Biochemist: A phenylalanine set among arginines marks this site on the bacterial FAD assembly factor SdhE, the target of an 89-residue minibinder.

The target sequence is: MTIFMEVVGKADELIENKRRRLIFRSAHRGIKEMDLIMGAFATAYVPDFTEEELAEYDALLCNNDPDLYNWITEKEPAPKEIAEMAVFVKLLAHRLV

The starting binder sequence is: SALKRLINIIKNGIDHAQEIEFIIYNEKDPKKKKEEAEKLYKLLEKVEKILEKAYKAAKKEGEKKLKIVESMIKSAERLKKVAEKVINQ

The predicted pose of the binder on its target:
Amino acid sequence: MTIFMEVVGKADELIENKRRRLIFRSAHRGIKEMDLIMGAFATAYVPDFTEEELAEYDALLCNNDPDLYNWITEKEPAPKEIAEMAVFVKLLAHRLV
Amino acid sequence: SALKRLINIIKNGIDHAQEIEFIIYNEKDPKKKKEEAEKLYKLLEKVEKILEKAYKAAKKEGEKKLKIVESMIKSAERLKKVAEKVINQ
Repeated sequence: MTIFMEVVGKADELIENKRRRLIFRSAHRGIKEMDLIMGAFATAYVPDFTEEELAEYDALLCNNDPDLYNWITEKEPAPKEIAEMAVFVKLLAHRLV
Repeated sequence: SALKRLINIIKNGIDHAQEIEFIIYNEKDPKKKKEEAEKLYKLLEKVEKILEKAYKAAKKEGEKKLKIVESMIKSAERLKKVAEKVINQ
């Protein structure tokens, strides 16, 4: 099973590796406040994300930190495509307050 | 625009650098860990040269673009320190 999962199930085994990668990336952004906000959220939520939620979160993390920060703190409205992401809604609800 | 192209190139470079950082974090073999750190360092030298161009352009375009480029500079600096620490161990 393990050998076959490494060869055949790159997608399946990637789920747990993808979770670890996204948690790591959330906590290592290089701006201390973003590290705190995104790291805390990812630690709490990413372990239980579905594949769809992981893909959505991966896409969210590709945005620039100044934009993400302004959206999360509501200094600017998030674009429609971001505002409609389920993971973004969860992030807003679970930011450090 | 020319700045938007530079930002996209830099973003792809930083994304690649973060992938290498994750490989380094998980690598148990010190020799392989150092090899990945050297790859990371060389990539960041290239990214930093492009960041210099992007910074100059962003200063002309306004504060929002400037903040984006400045955050990328900080990210590149952090990643370069990660590479240096591993290389010098």

How do they meet?

Structural biologist: The structures and outcomes I describe are a structural model's predictions, plausible but not confirmed by measurement. Binder helix 1 lies against the target helix carrying R20, R21, F24 and R25. Binder helix 3 reaches target H28, N64, P66 and E76. Each round changes the running best binder, initially the starting design.

Biochemist: The first round changes F to L at position 22 and M to L at position 72. What happens?

Structural biologist: Binder F22 rests against target R20, R21 and F24, while M72, on helix 3, grazes target N64. The variant is predicted to bind worse. It has no reliable pose, so I can only suggest that leucine covers less of the patch than a ring does.

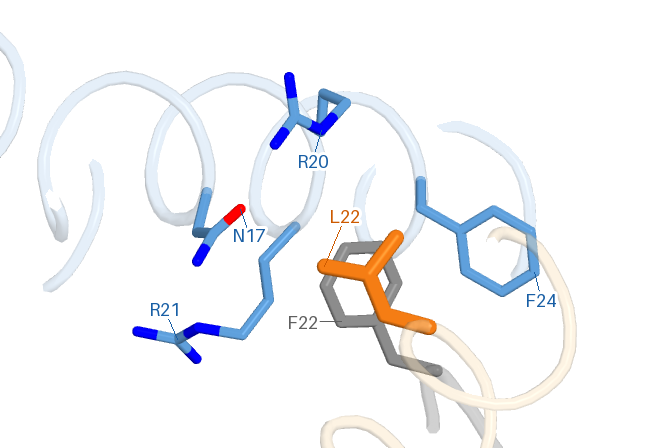
F to L at position 22 near target R20, R21 and F24, with the old side chain gray, the new one orange and target residues blue. Each close-up shows one of several predicted models, with close polar atoms joined by dashes; some don't hold up in repeat predictions, and the text doesn't count them.

Biochemist: What about F to L at position 22 with Y to W at position 25?

Structural biologist: Both original rings sit on helix 1 and touch target F24. This pair scores below the start, and its placement is uncertain. A bigger ring nearby may be no substitute for binder F22, or tryptophan may bring its own problem.

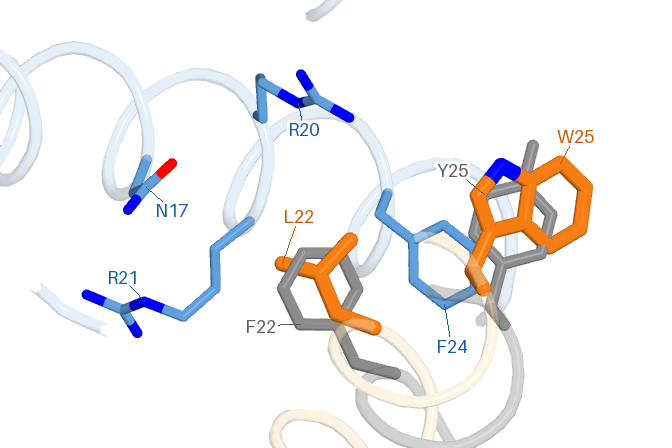
F to L at position 22 and Y to W at position 25, with target R20, R21 and F24.

Biochemist: And F to R at position 22 with Y to K at position 25?

Structural biologist: Replacing those same rings around target F24 is predicted to impair binding. No dependable arrangement emerges, but positive charges beside the target's arginines probably add repulsion to the loss of aromatic packing.

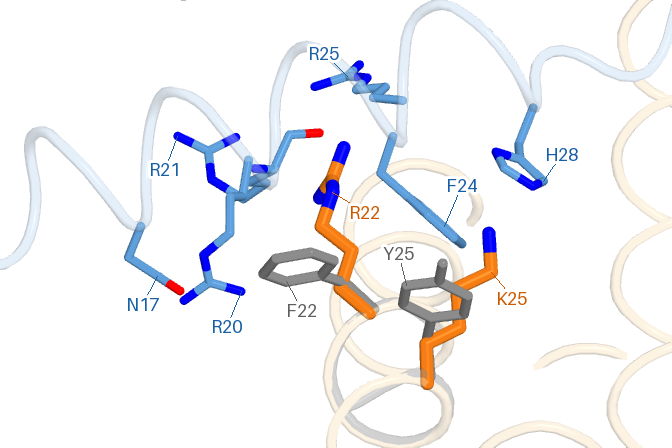
F to R at position 22 and Y to K at position 25, overlaid on the earlier pose near target R20, R21, F24 and R25.

Biochemist: On helix 3, how do I to N at position 68 and S to D at position 75 fare?

Structural biologist: Binder I68 leans on target N64, and binder S75 just brushes target R29. Together the changes are computed to be unfavorable. The new contacts are unresolved; losing isoleucine's nonpolar surface might outweigh any attraction between aspartate and arginine.

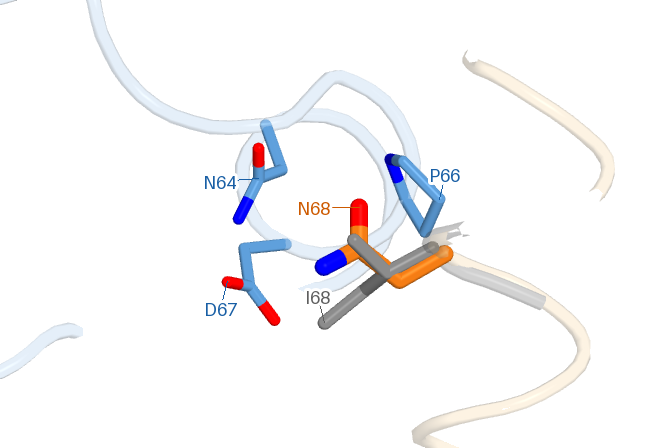
I to N at position 68, overlaid on the earlier pose near target N64, P66 and D67.

Biochemist: Next come F to Q at position 22 and K to Y at position 64.

Structural biologist: Binder F22 covers the patch around target F24, and K64, on helix 3, forms a salt bridge with target E76. The variant scores below the running best. It cannot be placed reliably, and removing either the ring or the charge could be responsible.

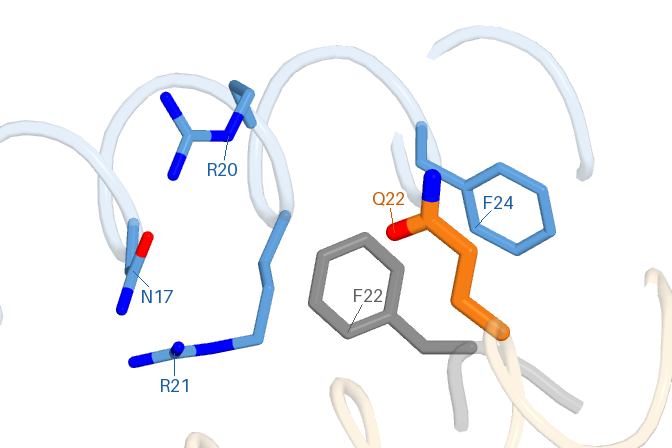
F to Q at position 22, with target N17, R20, R21 and F24.

Biochemist: What follows from Q to E at position 18 and I to L at position 68?

Structural biologist: Binder Q18, on helix 1, hydrogen-bonds to target R25, and binder I68 contacts target N64. The pair is predicted to bind worse. An acid near arginine sounds attractive, and without a trustworthy pose the contacts don't explain the result.

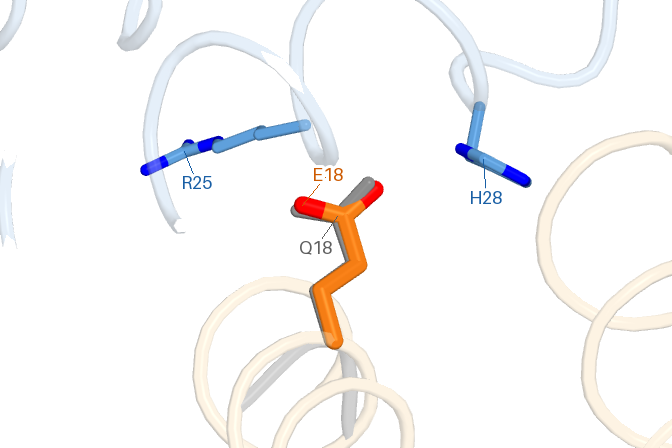
Q to E at position 18, overlaid on the earlier pose near target R25 and H28.

Biochemist: How about E to K at position 21 and N to G at position 26?

Structural biologist: On helix 1, E21 lies against target F24 and N26 skims target R20. These changes are computed to be unfavorable, with no clear pose. Lysine adds positive charge near a basic surface, and glycine may loosen the helix; either could matter.

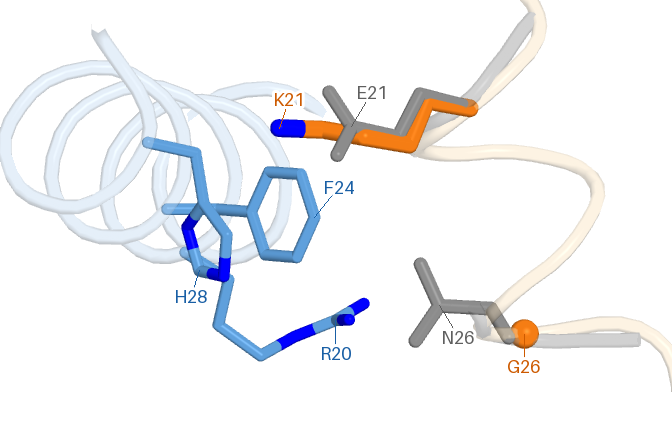
E to K at position 21 and N to G at position 26, overlaid on the earlier pose near target R20, F24 and H28.

Biochemist: What does R to F at position 78 do alone?

Structural biologist: Binder R78, on helix 3, rests on target H28 and hydrogen-bonds to its backbone. The change is predicted to impair binding. Where the ring would sit is unclear, but it cannot donate that hydrogen bond, which is the likely cost.

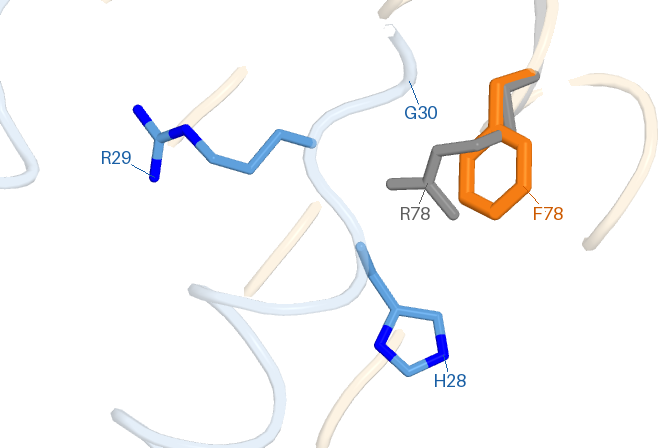
R to F at position 78, overlaid on the earlier pose near target H28, R29 and G30.

Biochemist: And K to L at position 11?

Structural biologist: Binder K11, on helix 1, touches target C62 but sits near the like charge of target R25. Leucine scores below lysine and leaves the pose uncertain. Perhaps lysine's reach and polar tip are worth more here than relief from repulsion.

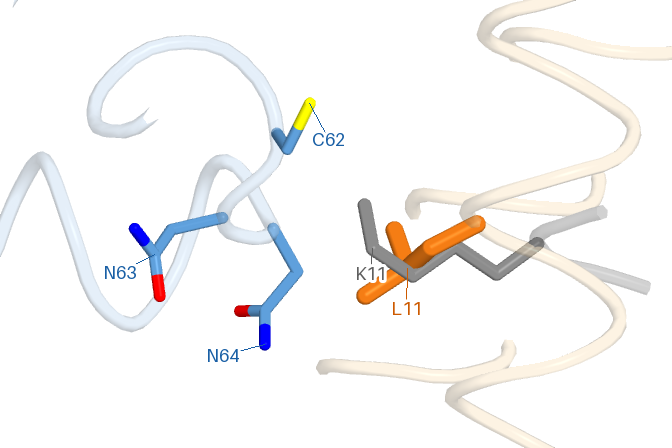
K to L at position 11, with target C62, N63 and N64.

Biochemist: What about E to D at position 19 with N to E at position 26?

Structural biologist: Binder E19, on helix 1, has no lasting target contact, and binder N26 only grazes target R20. This variant is predicted to bind far better and becomes the running best. Binder D19 forms salt bridges with target R21 and R25, and binder E26 with target R20. Binder Q18 also settles against target R25, while binder R78 loses its packing against target H28. Acids placed to meet the arginines probably explain the gain, though neither change is isolated.

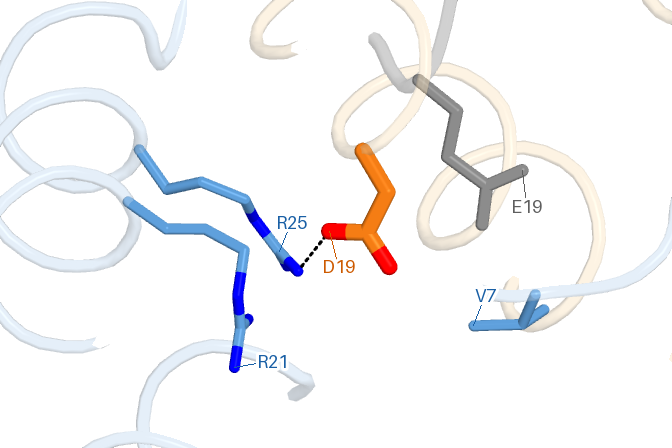
E to D at position 19, with target V7, R21 and R25.

Biochemist: On that background, what does Y to K at position 25 do?

Structural biologist: Binder Y25 lies against target F24, and replacing it is computed to be unfavorable. Lysine still touches that ring. Elsewhere, binder I68 meets target P66, binder S75 hydrogen-bonds to the backbone of target R29, and binder K11 comes near the positive target R25. A ring likely suits target F24 better than a flexible cation does.

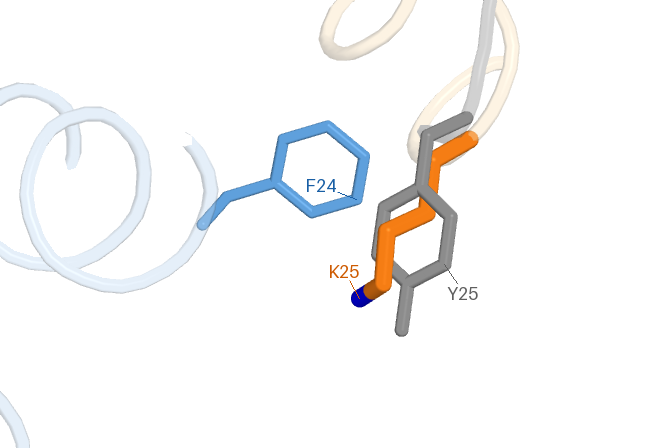
Y to K at position 25, with target F24.

Biochemist: Then E to D at position 26 and K to E at position 46?

Structural biologist: Binder E26 pairs with target R20, while K46, on helix 2, makes no steady contact. The variant scores about level with the running best, which stays as it is. Binder D26 keeps the salt bridge and E46 remains unengaged, suggesting that either acid serves at position 26.

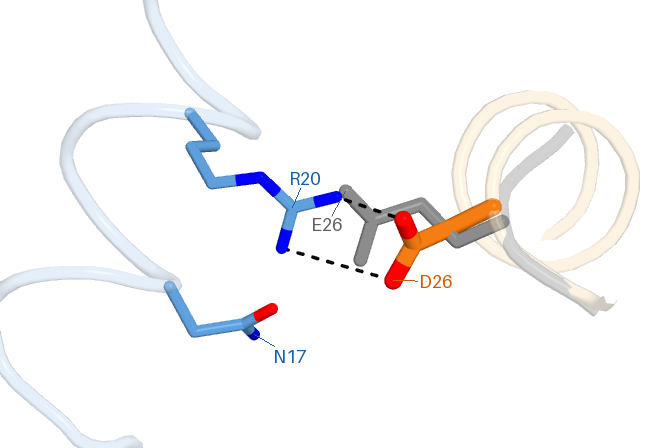
E to D at position 26, with target N17 and R20.

Biochemist: How do K to Q at position 67 and M to N at position 72 compare?

Structural biologist: These helix 3 residues make only glancing contact, K67 with target P66 and M72 with target N64. The pair scores far above the running best, and both changes carry forward. Binder Q67 now rests on target P66, and binder N72 hydrogen-bonds to target N64. Binder K11 also reaches target N64, though it sits near the like charge of target R25. Neutral amides seem to fit this patch more closely, but I can't divide the credit.

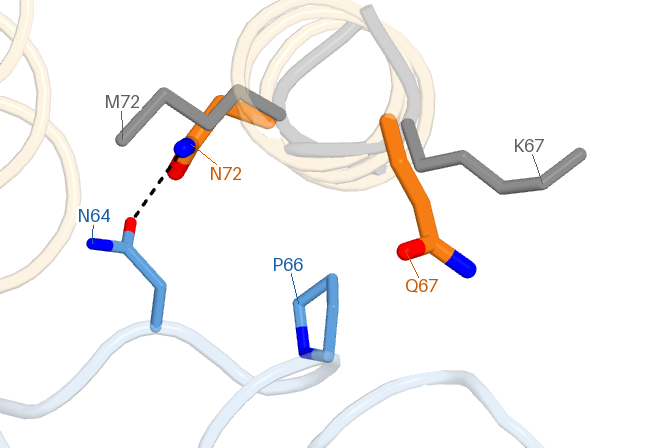
M to N at position 72 and K to Q at position 67, with target N64 and P66.

Biochemist: What happens with D to N at position 15?

Structural biologist: Binder D15, on helix 1, forms a salt bridge with target R25 and touches target C62. The change is predicted to improve binding and is kept. Asparagine hydrogen-bonds to target R25 and to the backbone of target C62, still lying against the latter, and binder K11 is no longer close to target R25. An amide can donate as well as accept hydrogen bonds, which probably repays the lost salt bridge.

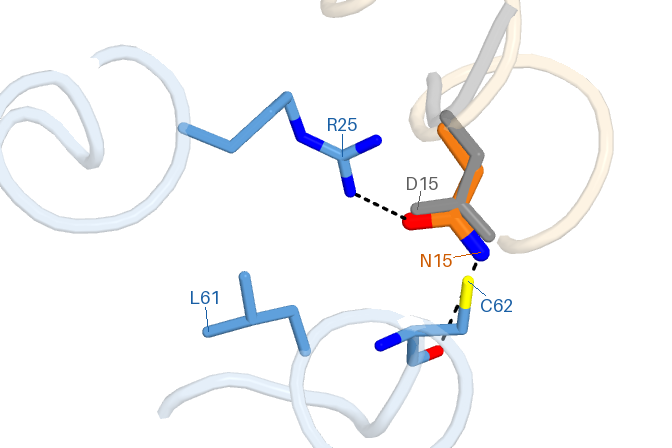
D to N at position 15, with target R25, L61 and C62.

Biochemist: And E to W at position 21 with R to M at position 78?

Structural biologist: Binder E21 contacts target F24, and binder R78 hydrogen-bonds to the backbone of target H28. The variant is predicted to bind worse. Tryptophan spans target F24 and H28, but methionine merely brushes target R29 and G30. The lost hydrogen bond may outweigh the added packing, consistent with phenylalanine's result at position 78.

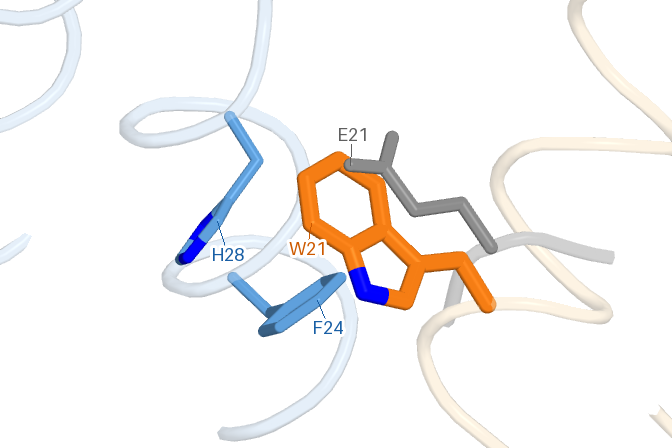
E to W at position 21, with target F24 and H28.

Biochemist: What of F to R at position 22 with Y to F at position 25?

Structural biologist: Binder F22 sits against target R20, R21 and F24, with binder Y25 also on that ring. This combination scores far below the running best and has no reliable pose. I suspect the arginine among arginines, although the missing hydroxyl could contribute.

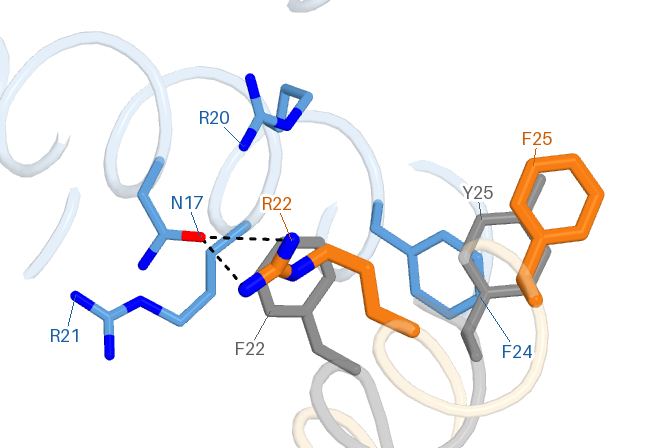
F to R at position 22 and Y to F at position 25, with target R20, R21 and F24.

Biochemist: How about K to E at position 11 and I to L at position 68?

Structural biologist: Binder K11 now runs along target C62, N63 and N64, and binder I68 also meets target N64. The changes are predicted to impair binding. Glutamate hydrogen-bonds to target N64 and leucine still touches it, but lysine's broader packing is gone. Binder N72 loses its hydrogen bond to target N64, and binder K64 loses a salt bridge with target D67. Those losses plausibly exceed the gain.

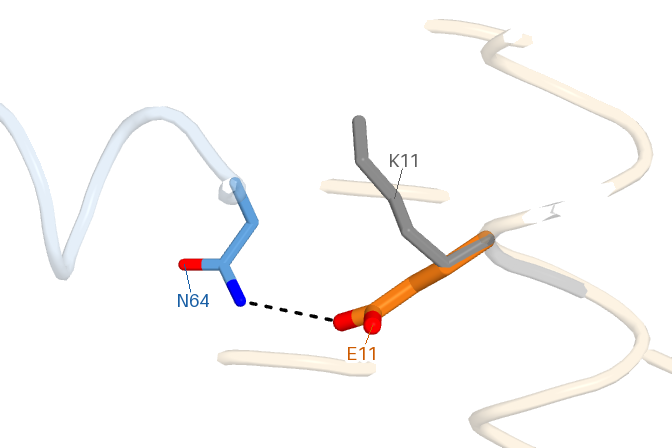
K to E at position 11 near target N64, with the old binder overlaid on the new pose.

Biochemist: What about K to H at position 11 and F to D at position 22?

Structural biologist: Binder K11 lines target C62 through N64, and binder F22 covers target R20, R21 and F24. The pair is computed to be highly unfavorable. The pose is unresolved, but shortening both side chains likely sacrifices packing, even with arginines near the new acid.

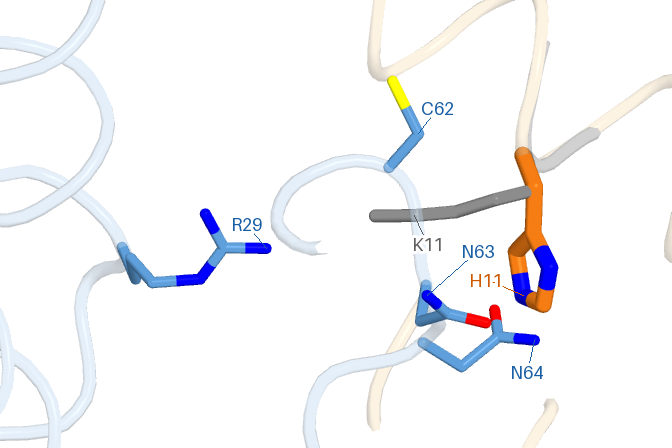
K to H at position 11, overlaid on the earlier pose near target R29, C62, N63 and N64.

Biochemist: And F to R at position 22 with E to N at position 26?

Structural biologist: Binder F22 occupies that same patch, while binder E26 lies along target R20 and forms a salt bridge with it. The variant is predicted to bind far worse. No dependable contacts emerge; losing a ring and an acid while adding a cation probably mismatches this basic surface.

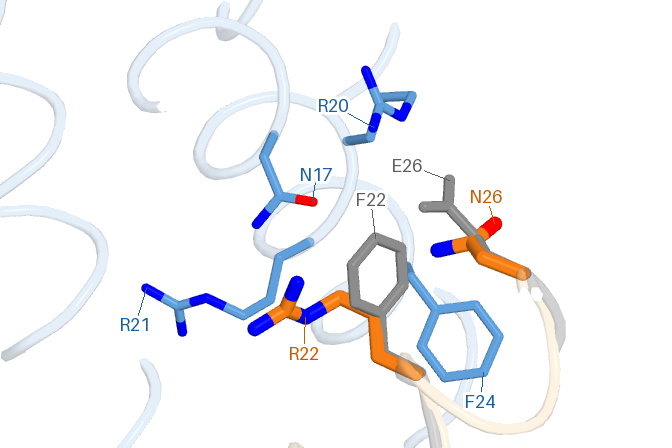
F to R at position 22 and E to N at position 26, overlaid on the earlier pose near target R20, R21 and F24.

Biochemist: Which design ranks highest overall?

Structural biologist: It has this sequence: SALKRLINIIKNGINHAQDIEFIIYEEKDPKKKKEEAEKLYKLLEKVEKILEKAYKAAKKEGEKKLQIVESNIKSAERLKKVAEKVINQ

It carries D to N at position 15, E to D at position 19, N to E at position 26, K to Q at position 67 and M to N at position 72. It is predicted to bind far better than the start, with a confidently modelled interface.

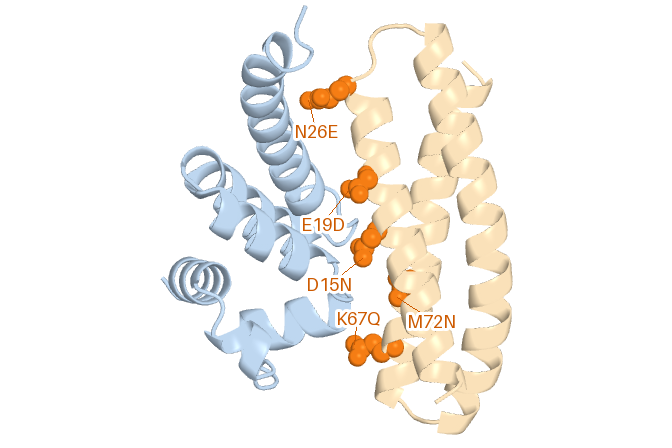
The whole final complex, with the target pale blue, the binder pale orange and side chains that differ from the start as orange spheres.

Biochemist: So what does this target want from a binder?

Structural biologist: On helix 1, the predictions favor aromatic F22 and Y25 around target F24, with acids placed to meet the arginines: D19 for target R21 and R25, and either acid at position 26 for target R20. They favor asparagine at position 15, linking target R25 to the backbone of target C62, and retain binder Q18 and the long K11.

On helix 3, they favor the amide pair Q67 and N72 against target P66 and N64, and R78 as a donor to the backbone of target H28. The best design also keeps I68 against target N64 and K64 paired with target D67 and E76.

They disfavor lysine at position 25, leucine at position 11 and nonpolar replacements for binder R78. Every variant lacking binder F22 also scores below its running best, although each carries another change. Acids are not favored everywhere: the predictions reward charge that reaches a partner while preserving the surrounding packing and hydrogen bonds.